Walking an antibody Fv across the ZapA surface, one mutation at a time

The part of ZapA this antibody covers is a short strand with a basic start and an aromatic, greasy end, flanked by loops with small side chains and by one face of a helix. ZapA is a bacterial cell division protein that works alongside FtsZ. The heavy chain does most of the covering, through CDR-H2 and a long CDR-H3, while the light chain sits over the basic end of the strand. All structures and binding effects here are computed, presumably reasonable guesses from a structure prediction model rather than measurements.

Target, ZapA: MNQASEPVSVTILDRKYQFACTPEERKNLIEAARDLDERMKEIRESGHLMSLERIALQAALNLTDQVLKMQRRAADREERIDSRIRLLTEQLDNALKE
Starting antibody, heavy and light variable domains: VH: QVQLQESGPGLVKPSETLSLTCTVSGGSTDLNKYYLGWIRQPPGKGLEWIGSILFNGFTQYNPSLKSRVTISVDTSKNQFSLKMNSMTAADTAVYYCARLDLPNTKFVLLTHAVDFEYWGQGTLVTVSS VL: QSALTQPPSVSGAPGQRVAISCTGSSAIFGYDYDVHWYQQLPRTAPKLLIYGNNNRASGVPDRFSGSQSGTSASLVITGLQPEDEADYFCQSYDYDLSGQVFGTGTKVTVL

Predicted complex (target, then binder):
Amino acid sequence: MNQASEPVSVTILDRKYQFACTPEERKNLIEAARDLDERMKEIRESGHLMSLERIALQAALNLTDQVLKMQRRAADREERIDSRIRLLTEQLDNALKE
Amino acid sequence: QVQLQESGPGLVKPSETLSLTCTVSGGSTDLNKYYLGWIRQPPGKGLEWIGSILFNGFTQYNPSLKSRVTISVDTSKNQFSLKMNSMTAADTAVYYCARLDLPNTKFVLLTHAVDFEYWGQGTLVTVSS
Amino acid sequence: QSALTQPPSVSGAPGQRVAISCTGSSAIFGYDYDVHWYQQLPRTAPKLLIYGNNNRASGVPDRFSGSQSGTSASLVITGLQPEDEADYFCQSYDYDLSGQVFGTGTKVTVL
């Protein structure tokens, strides 16, 4: 019937969920769900018996921390590249003086 | 402001097909932003979820009715429809359409309890010879 | 065949407190699905009353409150008023059925 709009089924902590998304986002959803499942299983295994809410909160905090670190590293790389370009430009300018 | 209005025949003969339409007005004209459902209530009895439709035509159906129910959407008319085959006297009920506005997200969770915020006034459908 | 069971009726005098239970299988309460509540006045459509277990819908007086334990949900009306006389339905999601389920309904009578 609605073959083009079938839901995406994923399993997270042994529980099945279904999502609607555009066809373009299907692969991203499946990859994200697999990564999240692995992270949440690691949290469950590393601690005491925890509710789903507590495991999800910890996973979200861990992911948020990783995103912020990645943003800082990207900003640092951009700054280093800009500095190298400035240095090269000065060297070229000095070599061309006459 | 938000309005839903059911339309269709009030009388259906046994074994025939019921066809109802719900027109959605107010709010966004993009029906893909809504979870749209059909719920019925036999006279003097409780509510029974028939099924729902959202996002490019994805449907969910009550398993007890699934074999004879089709829900569809016509975004150009801001309408969604219920088609129910093989009607019997047990299908006599007030039929409601209802909706919930979906969150603005790339991934819409479907496996959860939907809080139907807006309801139509309902239309009585009687199945009789 | 509702997966959610409510008492058929409850009653109270004006100003009193009434409570409506909503119980169901582990396919609902074992997954901590939200419970929503609807009020249906005579010959009208249902109206969302409580969503997400304990949130009042717009315009709902604070004498209505909801809660959920790990095995059941409850709607409480304090300061009962004559206009609260209506049918009340709980609603949730059933994991095994993959679908929305409504409770059997409770008629509240104001004495």

Binder residues carry H: or L:, and residues without a prefix belong to the target. Numbering runs sequentially along each chain, not by an antibody scheme. Each round mutates the incumbent, meaning the best design so far.

In the starting model, H:L110 and H:V108 in CDR-H3 pair backbone to backbone with Q18 and A20. H:F107 packs against F19, C21, E25 and L29, and H:K106 forms a salt bridge with E25.

Round 1. The mutations are H:F58L+H:L109F. H:F58, in CDR-H2, packs on P7, and H:L109, in CDR-H3, sits against Y17 and F19. The H:F58L+H:L109F variant, set against the incumbent, is predicted to be a weaker binder of the target, so the start stays. Neither new side chain is placed with confidence. One possible reason is size: a smaller group faces P7 while a bulkier ring has to fit beside Y17 and F19. The pair can't be split from this round alone.

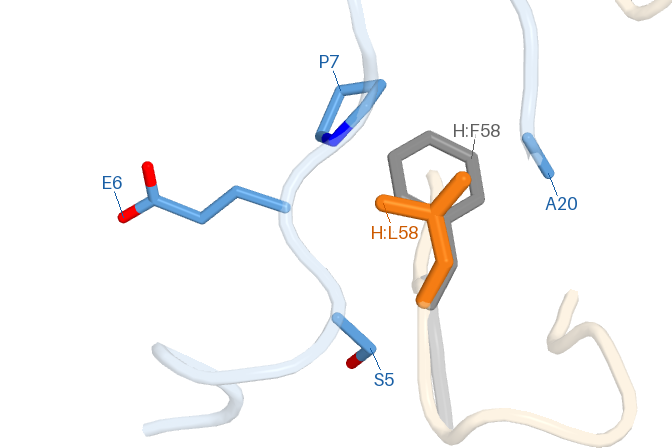
H:F58L laid onto the earlier design's pose, with S5, E6, P7 and A20 of the target drawn; the old side chain is gray, the new one orange and the target's residues blue. Throughout, dashed lines are the polar contacts of just the one model drawn; the text follows the consensus of the predictions, so the two can differ.

Round 2. Next is H:L110P+H:T111N, both in CDR-H3. H:L110 packs on P7, Q18, F19 and A20 and shares a backbone pairing with Q18; H:T111 touches Y17 and Q18. Logged H:L110P+H:T111N. Predicted affinity for the target: worsened. The incumbent stays, and the model can't settle either new residue. Proline is a smaller greasy group than leucine and stiffens the backbone, which probably suits this paired stretch badly, though H:T111N may share the blame.

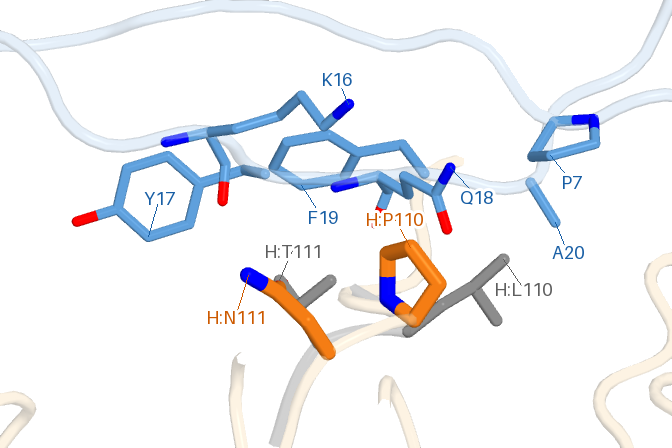
H:L110P+H:T111N laid onto the earlier design's pose, near P7, K16, Y17, Q18, F19 and A20.

Round 3. H:T111H goes in alone, replacing the threonine that packs on Y17 and Q18. Picture the target bound by the H:T111H variant: it is expected to associate less readily than the incumbent, which is kept. The histidine has no reliable placement. It is much larger than threonine, so crowding is a plausible cause.

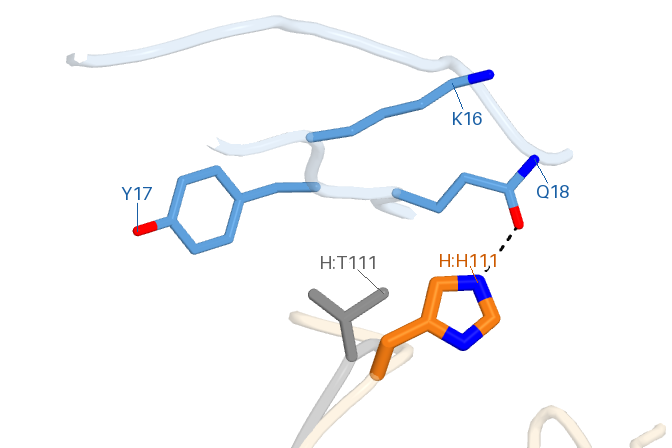
H:T111H beside K16, Y17 and Q18.

Round 4. The mutations are H:F55H+L:Y95F. H:F55, in CDR-H2, packs on A20. L:Y95, in CDR-L3, uses its side chain to hydrogen-bond to the backbone of K16. Against the target, the H:F55H+L:Y95F form is predicted to perform better than the incumbent and replaces it. H:H55 makes no steady contact, L:F95 now packs on K16 without the hydrogen bond, and L:Y31 no longer packs on R15. The ring of L:F95 may be enough to cover the greasy part of the lysine, but the two mutations aren't separated.

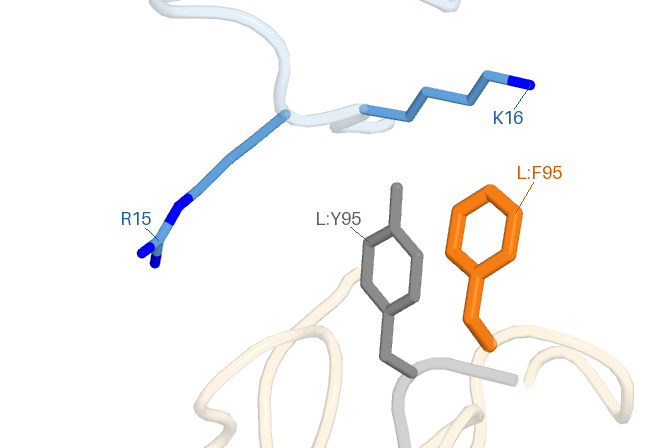
L:Y95F next to R15 and K16.

Round 5. Now H:Y35I+H:L100A, one in CDR-H1 and one in CDR-H3. Neither old residue has a steady contact with the target. The H:Y35I+H:L100A variant, set against the incumbent, is predicted to be an equivalent binder of the target, and it isn't carried forward. The new residues don't reach the target either, which fits the flat result.

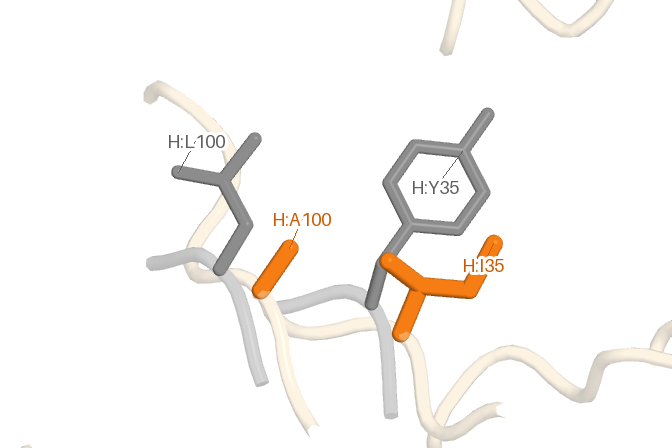
H:Y35I+H:L100A, with no target residue close enough to be drawn.

Round 6. H:H55F+H:N56I puts the original phenylalanine back at 55 and changes its CDR-H2 neighbor. In the incumbent neither H:H55 nor H:N56 holds a steady contact. Logged H:H55F+H:N56I. Predicted affinity for the target: improved, by a large margin, so this is the new incumbent. H:F55 packs on A20 and C21, and H:I56 on T22, while H:F107 lets go of C21. Two greasy side chains probably suit this patch of small residues better than two polar ones. How much each contributes is open.

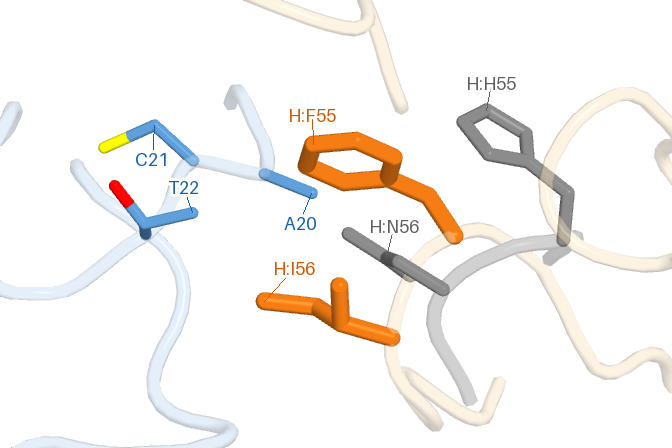
H:H55F+H:N56I against A20, C21 and T22.

Round 7. H:F58L returns, this time with H:V108A. In the incumbent H:F58 packs on S5, E6, P7 and A20, and H:V108 pairs with A20 through the backbone. Picture the target bound by the H:F58L+H:V108A variant: it is modelled as associating less readily than the incumbent, which stays. H:L58 keeps E6, P7 and A20 but drops S5, and the backbone pairing survives. Both new side chains are smaller, so lost bulk is a fair guess, at either position or both.

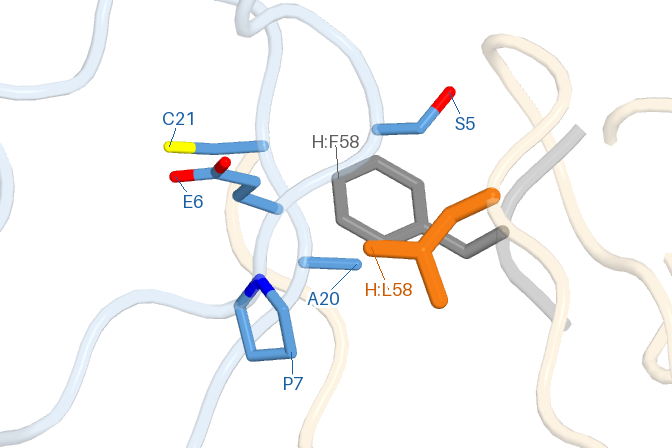
H:F58L near S5, E6, P7, A20 and C21.

Round 8. The mutations are H:L110S+L:D32Y. H:L110 packs on P7, Q18, F19 and A20 and pairs with Q18; L:D32, in CDR-L1, forms a salt bridge with R15. Against the target, the H:L110S+L:D32Y form is predicted to perform far worse than the incumbent, which is kept. Neither replacement is placed confidently. The swap gives up a greasy side chain on a greasy patch and a negative charge facing a positive one, and either loss could matter.

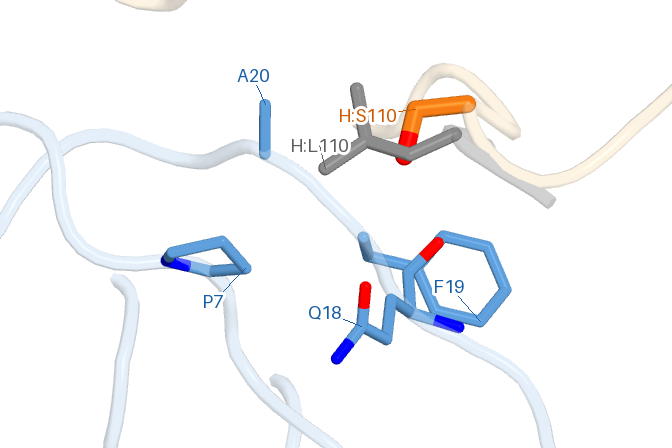
H:L110S laid onto the earlier design's pose, with P7, Q18, F19 and A20.

Round 9. H:V108I is tested alone, at the residue whose backbone pairs with A20. The H:V108I variant, set against the incumbent, is predicted to be a weaker binder of the target, and the incumbent stays. The pairing with A20 is unchanged, so the listed contacts don't explain the drop. The extra bulk of isoleucine may be a poor fit.

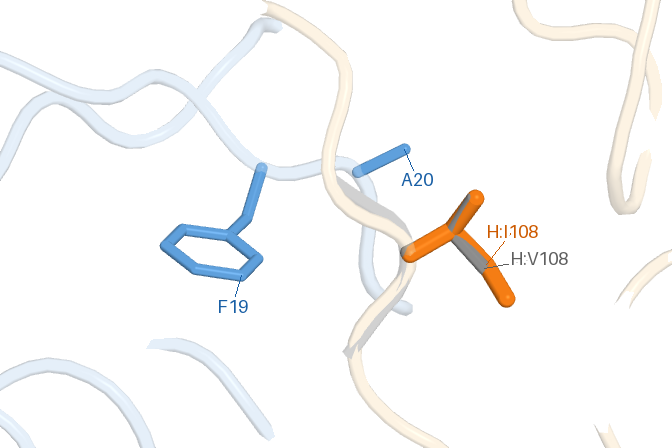
H:V108I by F19 and A20.

Round 10. H:V108T changes the same valine to a residue of similar size with a polar group. Logged H:V108T. Predicted affinity for the target: worsened, and the incumbent stays. The backbone pairing with A20 holds again, but H:I56 loses T22 and H:K106 loses its salt bridge with E25. Added polarity is the likeliest culprit, though how it would reach those two residues is unclear.

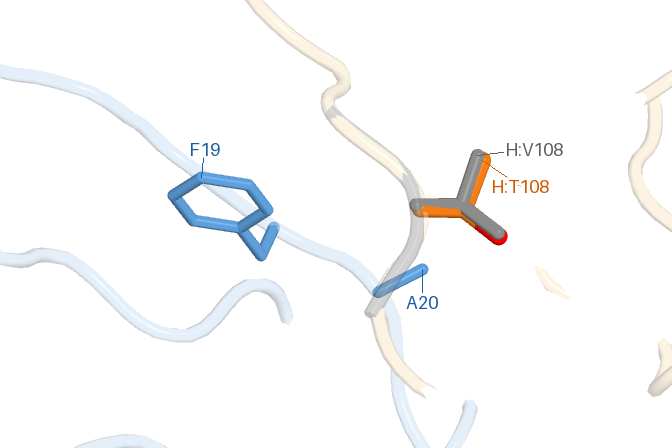
H:V108T by F19 and A20.

Round 11. H:V108L+L:Y31D combines a third single-residue swap for that valine with a change in CDR-L1, where L:Y31 has only a marginal contact with R15. Picture the target bound by the H:V108L+L:Y31D variant: it is predicted to associate far less readily than the incumbent, which stays. H:L108 still pairs with A20. L:D31 even packs on R15 and hydrogen-bonds to the backbone of K16, so the contacts look richer on the light chain and don't explain the result. The bulkier leucine is one suspect.

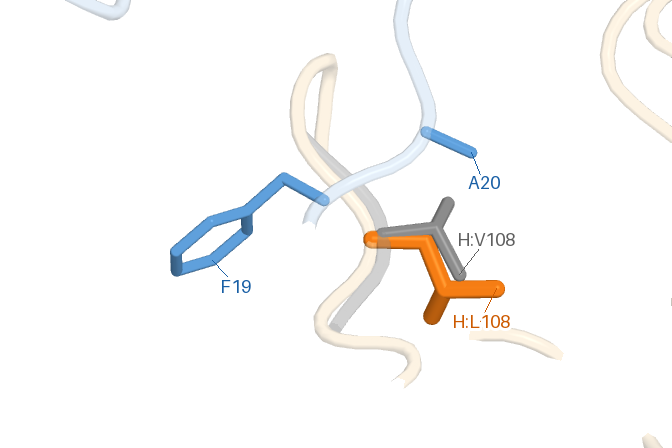
H:V108L by F19 and A20.

Round 12. H:F55L alone replaces the phenylalanine that packs on A20 and C21. Against the target, the H:F55L form is predicted to perform worse than the incumbent, which is kept. Leucine touches the same two residues, but H:I56 loses T22. Leucine is greasy too, so the flat, broad aromatic ring is probably what is missed.

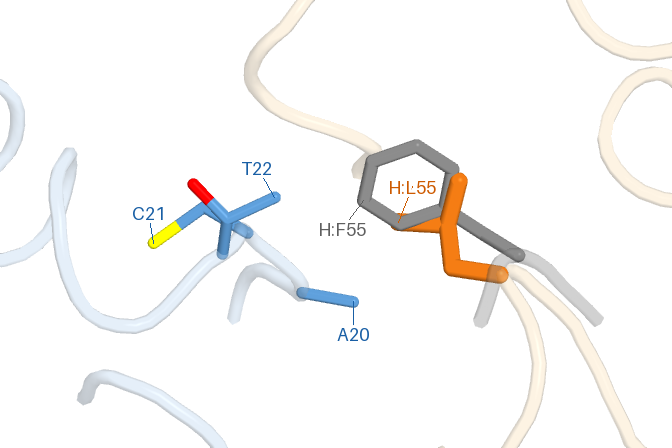
H:F55L with A20, C21 and T22.

Round 13. H:F58P alone removes the ring that packs on S5, E6, P7 and A20. The H:F58P variant, set against the incumbent, is predicted to be a weaker binder of the target, and the incumbent stays. Proline keeps P7 and A20 only. H:I56 gains a backbone hydrogen bond to S5 but loses its packing on T22. The smaller side chain likely covers too little of the loop.

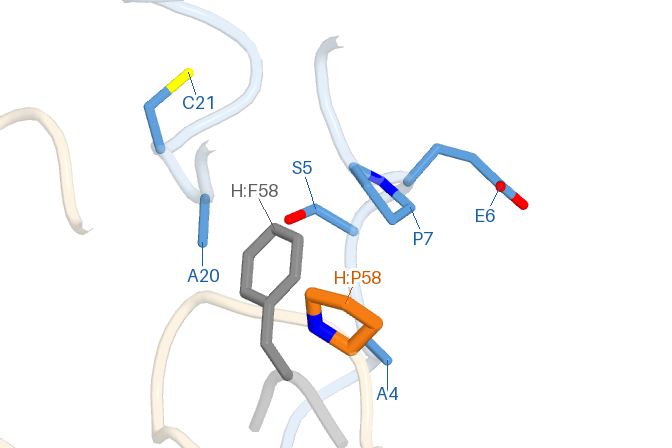
H:F58P near A4, S5, E6, P7, A20 and C21.

Round 14. H:L36W, in CDR-H1, swaps a leucine that has no steady contact with the target. Logged H:L36W. Predicted affinity for the target: improved, and the variant becomes the incumbent. The tryptophan doesn't touch the target either, so the contacts give no reason. An indirect effect, with the larger side chain supporting neighboring parts of the antibody, is only a guess.

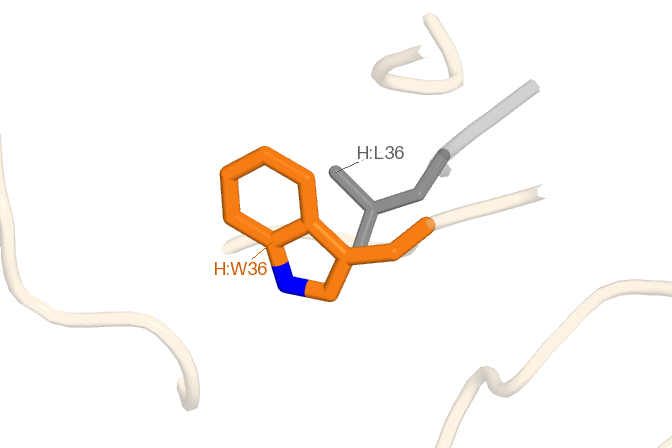
H:L36W, with no target residue close enough to be drawn.

Round 15. H:E117D+L:L97E changes one residue in CDR-H3 and one in CDR-L3, neither in steady contact with the target. Picture the target bound by the H:E117D+L:L97E variant: it is expected to associate as readily as the incumbent, so nothing is carried forward. Both positions remain clear of the target, in keeping with the small effect.

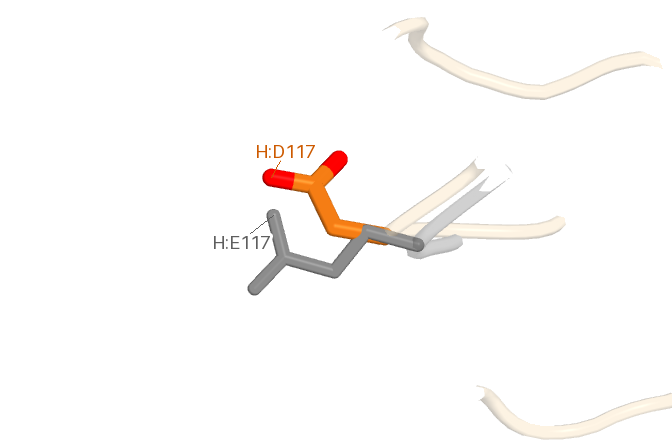
H:E117D, with no target residue close enough to be drawn.

The best design overall is therefore the Round 14 form, which differs from the start by H:L36W+H:N56I+L:Y95F and is predicted to bind far better than it. The model's confidence in this interface is only moderate.

Final antibody, heavy and light variable domains: VH: QVQLQESGPGLVKPSETLSLTCTVSGGSTDLNKYYWGWIRQPPGKGLEWIGSILFIGFTQYNPSLKSRVTISVDTSKNQFSLKMNSMTAADTAVYYCARLDLPNTKFVLLTHAVDFEYWGQGTLVTVSS VL: QSALTQPPSVSGAPGQRVAISCTGSSAIFGYDYDVHWYQQLPRTAPKLLIYGNNNRASGVPDRFSGSQSGTSASLVITGLQPEDEADYFCQSYDFDLSGQVFGTGTKVTVL

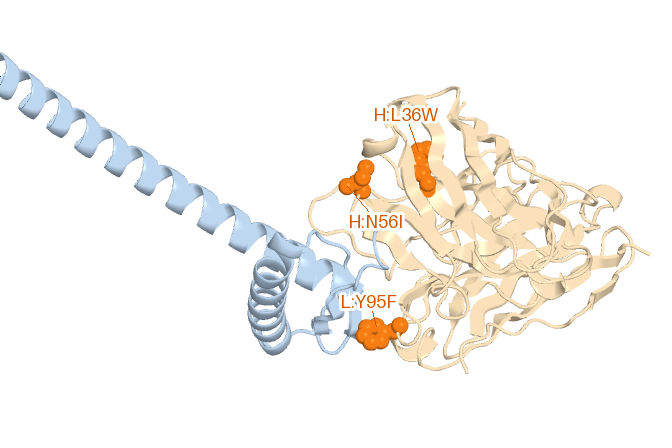
The whole final complex, with the target in pale blue, the binder in pale orange and the side chains that differ from the start as orange spheres.

So what does this surface want? The predictions favor an aromatic side chain at H:55 over A20: leucine alone does worse there, while histidine appeared only alongside another mutation. They also favor phenylalanine at H:58 over S5, E6, P7 and A20; proline alone loses ground, and leucine does so in two pairings. Isoleucine at H:56 looks useful, but it was only tested together with H:H55F.

In CDR-H3, keep valine at H:108. Isoleucine and threonine each do worse alone, and alanine and leucine do worse in pairs, even though the backbone pairing with A20 always survives. Keep a greasy leucine at H:110 against Q18, F19 and A20, since proline and serine both fail to help, with the caveat that each had a partner. Keep the compact threonine at H:111 by Y17 and Q18, and avoid histidine there.

On the light chain, an acidic L:D32 suits R15 and an aromatic L:95 suits K16, though neither was isolated. Avoid assuming that more contacts mean better predicted binding, or that a residue out of reach can't matter: Round 11 argues against the first and H:L36W against the second.